The target is a carboxypeptidase regulatory-like domain-containing protein from Halococcus.

Target sequence: MVLIIGHTAAADVAVSPTSKEAPVSDHPGQRSLDVEVSSDGEALDNTAVTIINDKTKDQVFSGFTDSAGQVNVTLPQGKYTVVAQGKSKQTNLNKDQTVGFELNGDERPKG

Starting nanobody (numbered sequentially): EVQLVESGGGLVQAGGSLRLSCVASGITIKGNAMAWYRQPPGNERDWVATIINDRTNYADSVKGRFTVSRDNAKNTLYLQMNSLEPEDTATYYCWDFRYIIWGQGTLVTVSS

Backbone model:
């Protein structure tokens, strides 16, 4: 019998769990990092947030908070610095993390 | 050593225009999130504008009058200020989100 092992074996293999592609948000080793920005207990939208990989110093995210005062990203495990309007905080994203900023008058983006 | 140095401030009459520069040294600003703040005399430092790549955001008090921009080849952040009002009188500072650093400031005085 001529052996033609087709893609059916690969397609049927529920155990093809070893396909470790790129470090994208849906892969093992990815963690959720939620950033929340507020002032006087009120969520601050349109507030700039950056996230820096502490090892590489790369700016891996930059953007503005949404209407709930949040930025939500998925990143590889590692240490990161989160920066929001004159403040910064480090976090170890070895598990899902939330980093919060309470800005005062000299840090608020509202004019 | 990383430095941000602002310049271009001065005395201007209401309705006038100024362009501020923030020259970075010791770093490259390309791709960095950066912002302008201002501190009116006797007051706290207020946010003015932010640039992230090509996205910009402005305080309500300056929208339509101020424009932040960047020249990566000159490693310089700009603030174009038009239709200046006496309430725009302040020391203006630039800020780099990546290096977490302030400039030294440049004074803008808008007279009636």
């Amino acid at each position: 019998m001529v052996l033609i092992i087709g893609h059916t074996a690969a397609a049927d293999v529920a155990v093809s769990p070893t396909s470790k592609e790129a470090p994208v948000s849906d892969h093992p080793g990815q963690r959720s990092l939620d950033v929340e920005v507020s002032s006087d207990g009120e969520a601050l939208d349109n507030t700039a947030v950056t996230i820096i990989n502490d090892k590489t110093k790369d700016q891996v995210f930059s953007g503005f908070t949404d209407s709930a005062g949040q930025v939500n990203v998925t990143l590889p495990q590692g240490k990161y610095t989160v920066v929001a309007q004159g403040k910064s905080k480090q976090t170890n994203l070895n598990k899902d993390q939330t980093v919060g900023f309470e800005l005062n008058g000299d840090e608020r983006p509202k004019g | 050593e990383v430095q941000l140095v602002e310049s271009g401030g001065g005395l201007v009459q209401a309705g006038g225009s100024l362009r501020l520069s923030c020259v970075a040294s010791g770093i490259t600003i390309k791709g960095n999130a950066m912002a302008w703040y201002r501190q009116p005399p006797g007051n706290e430092r207020d946010w003015v504008a932010t640039i992230i790549n090509d996205r910009t955001n402005y305080a309500d008090s300056v929208k339509g009058r101020f424009t932040v921009s960047r020249d990566n080849a000159k490693n310089t952040l700009y603030l174009q200020m038009n239709s200046l009002e006496p309430e725009d009188t302040a020391t203006y500072y630039c800020w780099d989100f990546r290096y977490i650093i302030w400039g030294q400031g440049t004074l803008v005085t808008v007279s009636s």

All structures and outcomes here were computed, and none has been tested experimentally.

## Mutant 1: N32D, T56V, N57D, F97I

In the binder, CDR1's Asn32 grazed target Gln59, and CDR2's Thr56 had no steady contact. Asn57, also in CDR2, hydrogen-bonded to the target's Asn46 backbone and leaned on Phe64, while CDR3's Phe97 covered target Ala48, Thr50, Val83, Ala84 and Gln85. Compared with the starting nanobody, these mutations were predicted to enhance affinity, and this became the working design.

The binder shifted. Asp57 lay against target Thr47 and Ala48, hydrogen-bonding to the Ala48 backbone and Gln85. Ile97 touched only target Thr50, while Asp32 and Val56 brushed target Gln59 and Phe64, respectively. The binder's framework residues Tyr37 and Trp47 settled against target Gly86, giving up earlier contacts. Asp57's hydrogen bonds plausibly helped, but no single mutation could be credited.

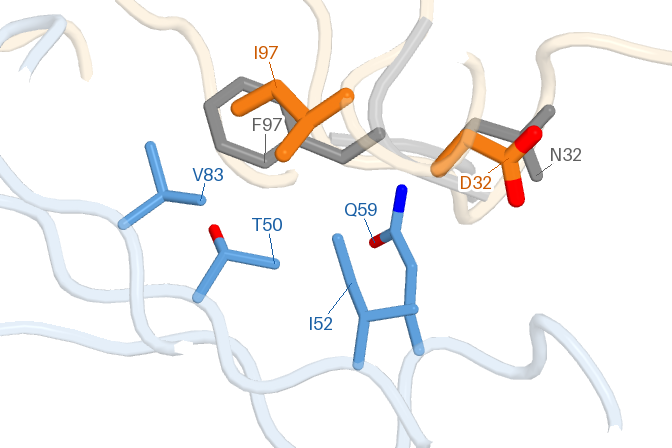
F97I and N32D near target Thr50, Ile52, Gln59 and Val83, with old side chains gray, new ones orange and target residues blue. Dashes in these pictures mark polar contacts in a single prediction; the discussion ignores those that don't recur across predictions.

## Mutant 2: R55I

Binder Arg55, in CDR2, hydrogen-bonded to target Asn46 and rested on Phe64. Introduced into the working design, R55I produced a large loss in predicted binding. Isoleucine kept the Phe64 contact, but the hydrogen bond vanished and the binder moved. Arginine probably suited this spot by offering both a flat surface for the ring and a polar tip.

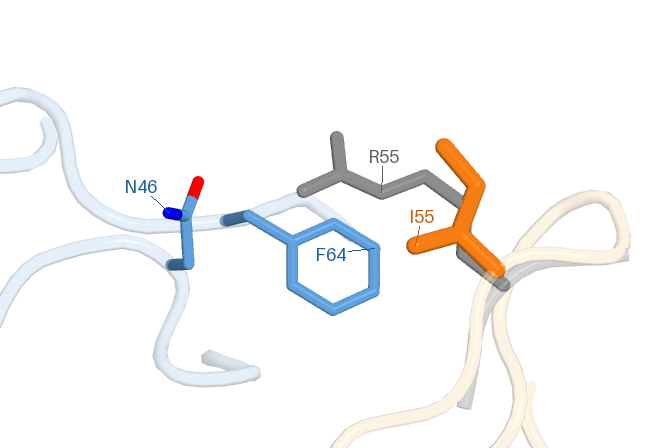
R55I beside target Asn46 and Phe64.

## Mutant 3: A33P, I97L, R98K, Y99Q

Binder Ala33, in CDR1, touched target Thr50 and made a backbone hydrogen bond to Gln59. In CDR3, Ile97 met target Thr50, Arg98 lay along target Lys57 and Gln59, and Tyr99 had no regular partner. In this binder, the four mutations sharply reduced modelled binding, and no reliable complex emerged. Proline lacks a backbone NH and restricts the chain, making A33P one suspect among the four.

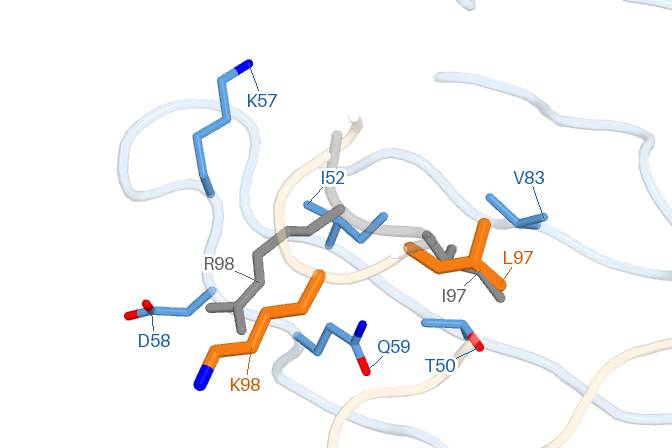
R98K and I97L overlaid near target Thr50, Ile52, Lys57, Gln59 and Val83.

## Mutant 4: I97F

Binder Ile97 sat on target Thr50, and this mutation restored the original phenylalanine. The complex bearing I97F was predicted to be much looser than with the working design, with no dependable placement. The ring had fitted the starting pose, so perhaps it conflicted with the arrangement favored by the other mutations from mutant 1.

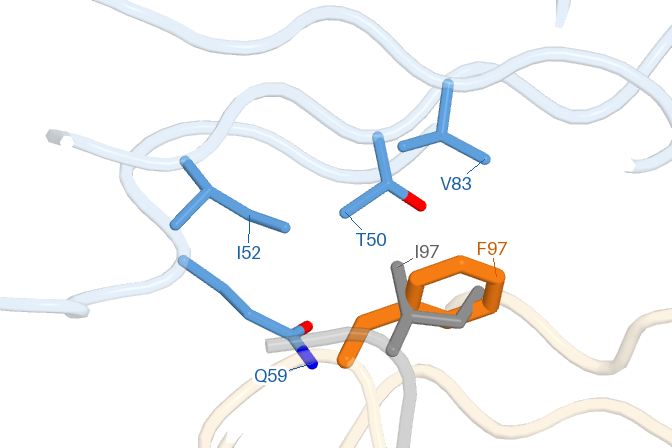
I97F overlaid near target Thr50, Ile52, Gln59 and Val83.

## Mutant 5: I52L

Binder Ile52, in CDR2, nestled against the target's strand residues Ala48, Ser62, Gly63 and Phe64. The I52L variant was predicted to bind far less strongly than the working design and found no convincing pose. Leucine is the same size but branches farther from the backbone, so shape apparently mattered here as well as hydrophobicity.

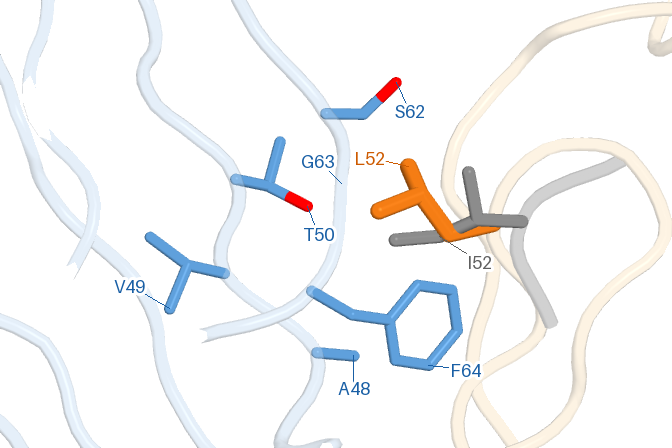
I52L overlaid near target Ala48, Ser62, Gly63 and Phe64.

## Mutant 6: A33Q, Y99F

Binder Ala33 lay close against target Thr50, its backbone bonded to Gln59, while Tyr99 made no lasting contact. The pair was predicted to reduce affinity greatly, leaving the binding mode uncertain. Glutamine may have been too long for alanine's space, though Y99F was not tested separately.

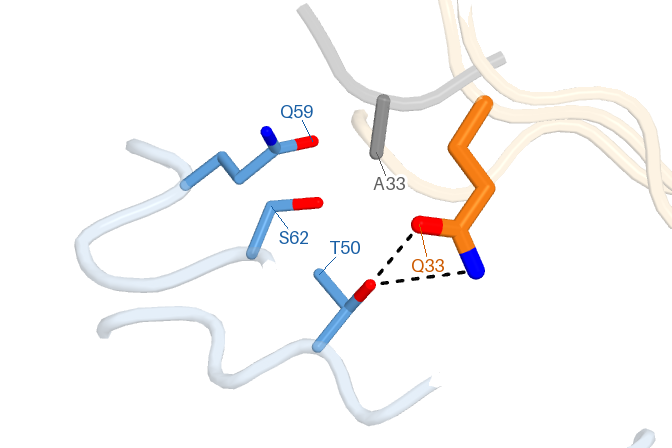
A33Q beside target Thr50, Gln59 and Ser62.

## Mutant 7: D32A, D96P, R98N, I101V

Binder Asp32 skimmed target Gln59, and Arg98 rested on target Lys57 and Gln59. CDR3's Asp96 and Ile101 had no steady partners. Introduced together, these mutations produced a steep loss in computed binding, without a trustworthy pose. Asparagine lacks arginine's reach and proline could have distorted CDR3, but the effects were inseparable.

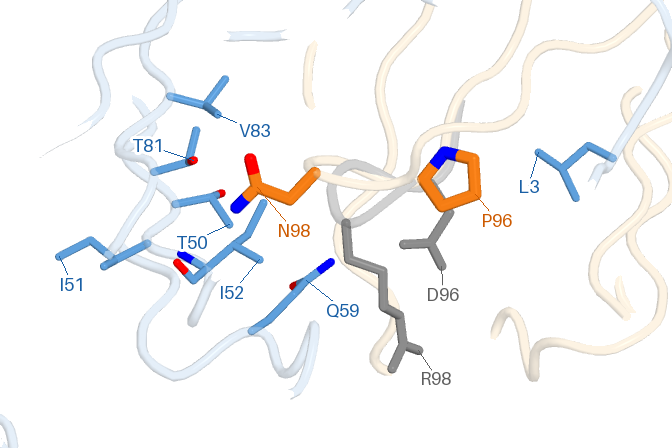
R98N and D96P overlaid near target Thr50, Ile52, Gln59 and Val83.

## Mutant 8: D57W

Binder Asp57 touched target Thr47 and Ala48 and hydrogen-bonded to the Ala48 backbone and Gln85. In this binder, D57W drastically reduced predicted binding, and no credible complex formed. Tryptophan cannot accept hydrogen bonds as a carboxylate does, and its bulk probably crowded the strand.

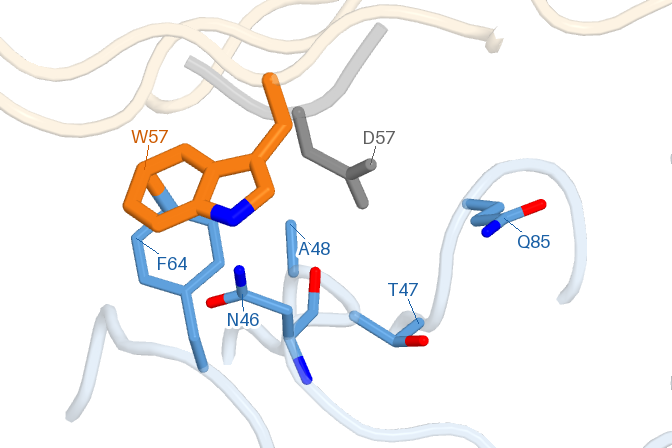
D57W beside target Asn46, Thr47, Ala48, Phe64 and Gln85.

## Mutant 9: R55L

Binder Arg55 linked target Asn46, through a hydrogen bond, with the Phe64 ring. The modelled complex bearing R55L was looser than with the working design, though the drop was smaller than for isoleucine. Leucine also kept only Phe64, and the pose shifted. Both results suggested that hydrophobic contact could not replace the bond to Asn46.

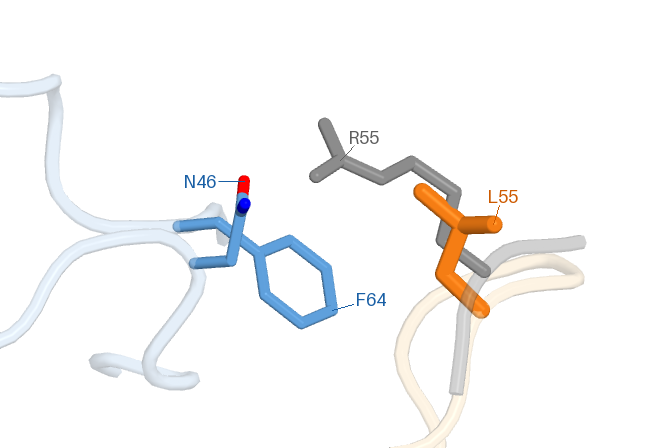
R55L beside target Asn46 and Phe64.

## Mutant 10: D57H, Y99D

Binder Asp57 held the target's Ala48 backbone and Gln85 through hydrogen bonds, whereas Tyr99 had no consistent contact. This variant was predicted to bind much less strongly than the working design and could not be placed reliably. Histidine is polar, but its ring may not have matched aspartate's compact geometry. The new charge at position 99 could also have contributed.

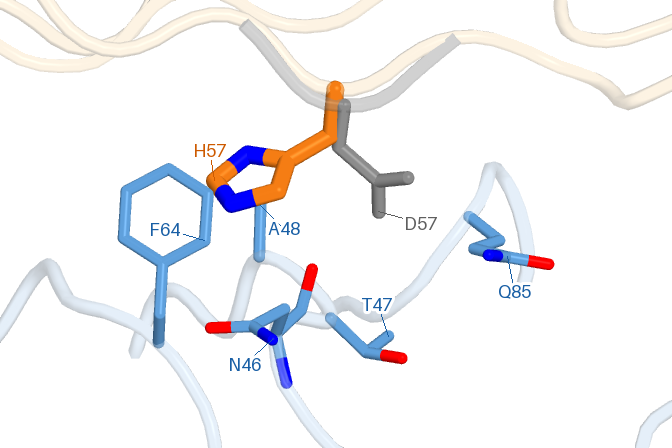
D57H overlaid near target Thr47, Ala48, Phe64 and Gln85.

## Mutant 11: I97L

Binder Ile97 had target Thr50 as its only partner. Compared with the working design, I97L was predicted to enhance affinity, and it was carried forward. Leucine touched the same threonine in a shifted pose, so the contacts did not clearly explain the gain. The result did suggest that mutant 3 had suffered from its other mutations.

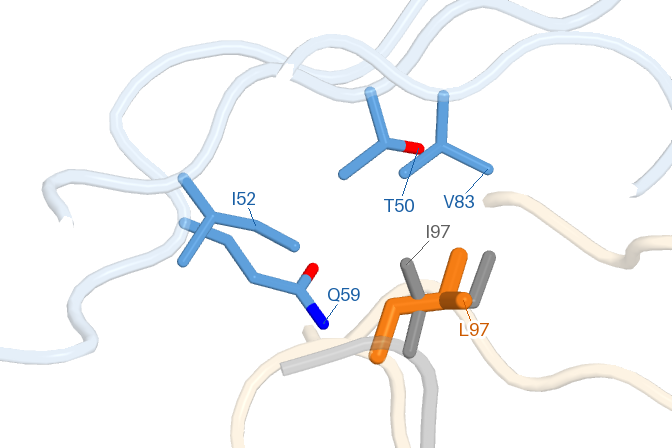
I97L beside target Thr50, Ile52, Gln59 and Val83.

## Mutant 12: R55N, L97I

Binder Arg55 engaged target Asn46 and Phe64, and Leu97 rested on target Thr50. Introduced into the new working design, the pair produced a large loss in predicted binding, with no well-defined pose. Ile97 had docked well in mutant 1, which differed from this variant only at position 55. That implicated asparagine, which was polar but probably too short to do arginine's job.

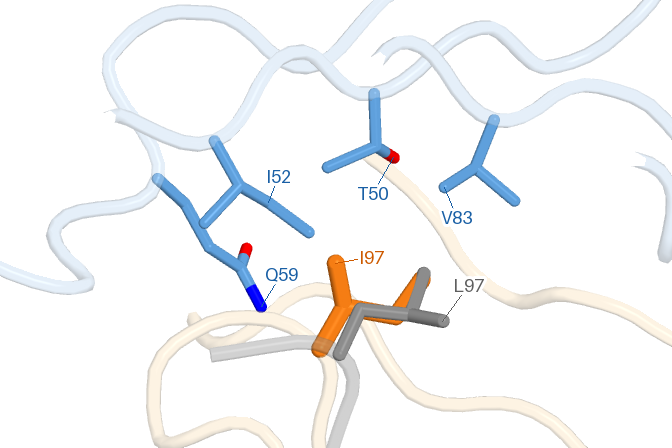
L97I overlaid near target Thr50, Ile52, Gln59 and Val83.

## Mutant 13: R98K

In the working design, binder Arg98 lay against target Lys57. In this binder, R98K reduced modelled binding. Lysine touched target Gln59 instead, the pose moved, and binder Asp96 lost a hydrogen bond to Gln59, although binder Asp57 regained target Thr47. Positive charge alone was apparently insufficient, and arginine's broad guanidinium group may have fitted this loop better.

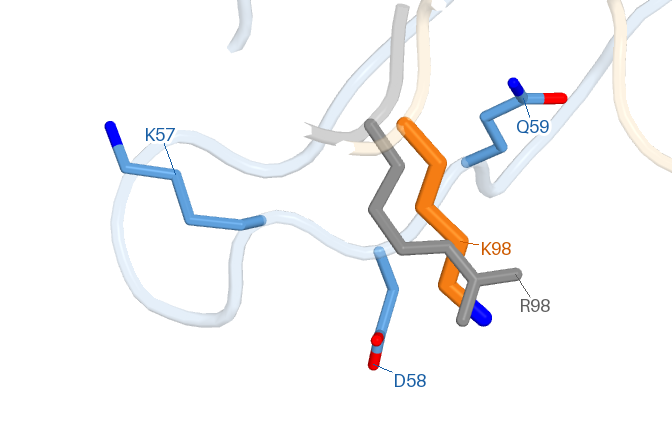
R98K beside target Lys57, Asp58 and Gln59.

## Mutant 14: D57Q, L97F

Binder Asp57 touched target Ala48 and bonded to its backbone, while Leu97 met target Thr50. The complex bearing both mutations was predicted to be far looser than with the working design.

Phe97 spread over target Ala48, Thr50 and Val83, but Gln57 lost the backbone bond and leaned on target Phe64. The binder shifted, pulling its Ala33 off target Thr50 and its Trp47 off target Gly86. New contacts elsewhere evidently did not compensate for what looked like a partial return to the starting arrangement.

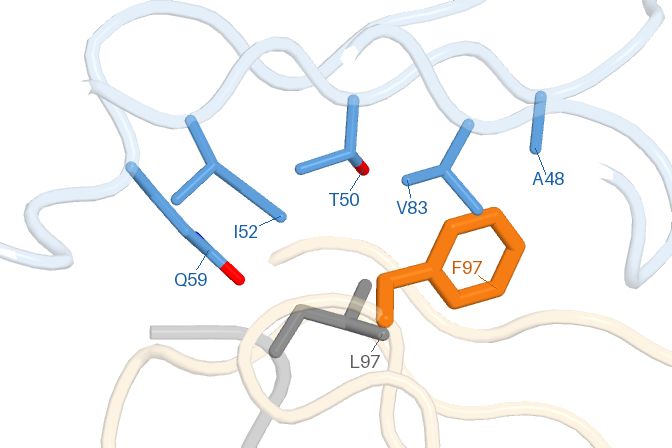
L97F beside target Ala48, Thr50, Ile52, Gln59 and Val83.

## Mutant 15: W95Q, L97I

Binder Trp95, in CDR3, had no steady target contact, and Leu97 touched target Thr50. This variant was predicted to bind far more strongly and became the working design.

Gln95 also stayed clear of the target, but Ile97 now reached target Val83 as well as Thr50. Binder Gly31 gained a backbone hydrogen bond to target Gln59, while binder Asp96 lost its bond there. Arg98 bonded to the target's Lys57 backbone. This variant differed from mutant 1 only by W95Q, so that mutation accounted for the advance over it. Removing the bulky ring may have let CDR3 settle better, an indirect effect the contacts could not confirm.

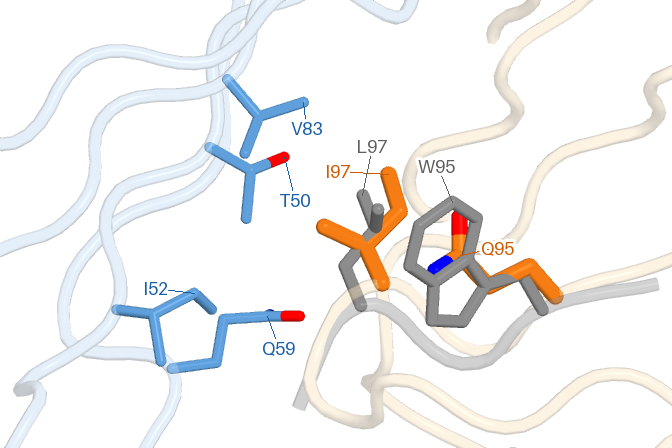
L97I and W95Q near target Thr50, Ile52, Gln59 and Val83.

## Mutant 16: G31S, R98Y

The backbone of binder Gly31, in CDR1, bonded to target Gln59. Arg98 touched target Ile52 and Gln59 and bonded to the Lys57 backbone. The pair was predicted to reduce affinity severely, and the pose became unreliable. Tyrosine probably could not reproduce arginine's bond, and serine may have restricted a backbone shape that glycine allowed.

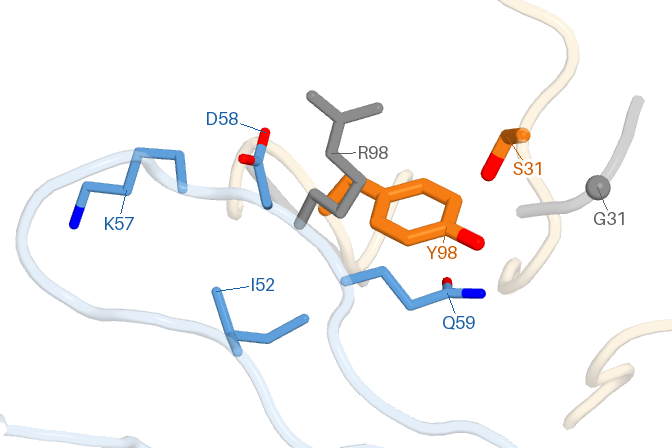
R98Y and G31S overlaid near target Ile52, Lys57, Asp58 and Gln59.

## Mutant 17: G31A, I52V, D57G, I97L

Binder Gly31 bonded to target Gln59, Ile52 covered the patch around target Phe64, Asp57 bonded to target Ala48 and Gln85, and Ile97 spanned target Thr50 and Val83. Together, these mutations produced a major loss in computed binding, with no convincing complex. Glycine removed the carboxylate and valine offered less packing surface, but with four contact sites changed, the blame could not be divided.

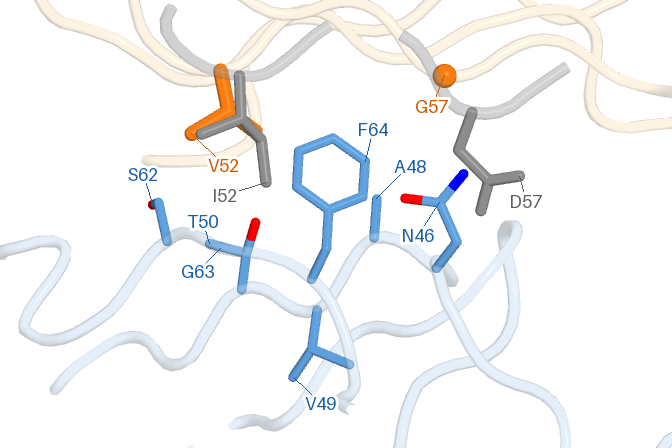
I52V and D57G near target Asn46, Ala48, Ser62, Gly63 and Phe64.

## Mutant 18: I52F

Binder Ile52 fitted against target Ala48, Ser62, Gly63 and Phe64. In this binder, I52F reduced predicted binding. The ring kept the other partners but lost Ala48, and binder Asp96 replaced Gly31 in bonding to target Gln59. Since leucine had also fared poorly, isoleucine's particular shape seemed to matter more than size.

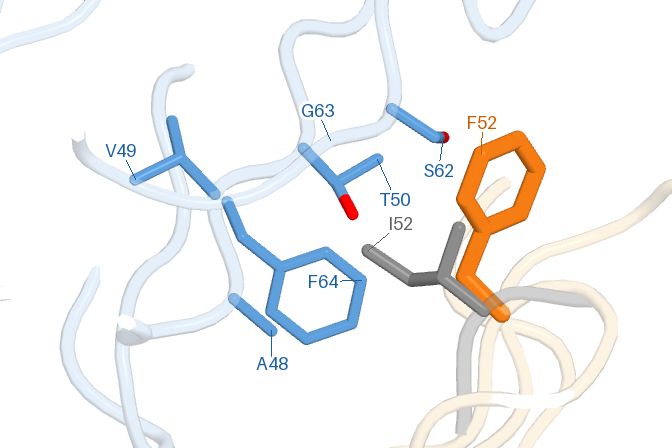
I52F beside target Ala48, Ser62, Gly63 and Phe64.

## What the predictions favored

The best design was mutant 15, carrying N32D, T56V, N57D, W95Q and F97I. It had a confidently modelled interface and was predicted to bind far better than the starting nanobody.

Final sequence: EVQLVESGGGLVQAGGSLRLSCVASGITIKGDAMAWYRQPPGNERDWVATIINDRVDYADSVKGRFTVSRDNAKNTLYLQMNSLEPEDTATYYCQDIRYIIWGQGTLVTVSS

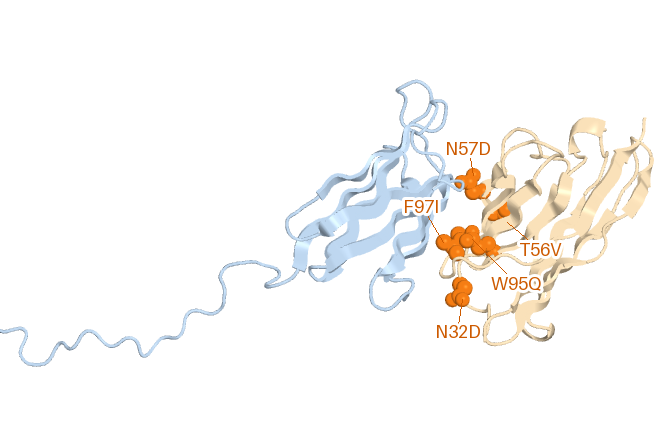
The final complex, with the target pale blue, the binder pale orange and side chains that differ from the start as orange spheres.

On the target's strands, the predictions favored closely fitting aliphatic side chains: binder Ile52 on the patch from Ala48 to Phe64, and binder Ile97 on target Thr50 and Val83. Leucine at 97 came out ahead alongside Trp95, but the best combination was Ile97 with Gln95.

Around that core, they favored specific polar groups. Binder Asp57 bonded to the target's Ala48 backbone and Gln85, Arg55 bridged target Asn46 and Phe64, and Arg98 reached the target's Lys57 backbone. Small residues at binder positions 31 and 33 presented their backbones to target Gln59. In the framework, whose contacts were never mutated, Tyr37 and Trp47 covered the target's Gln85–Gly86 loop, and Glu44 formed a salt bridge with target Lys110.

The predictions argued against aromatic rings at binder positions 52, 57 and, in the shifted pose, 97, and against replacing either arginine. Even I52L and R98K were costly. Larger residues at 31 and 33 also looked unfavorable, although they were only tried alongside other mutations.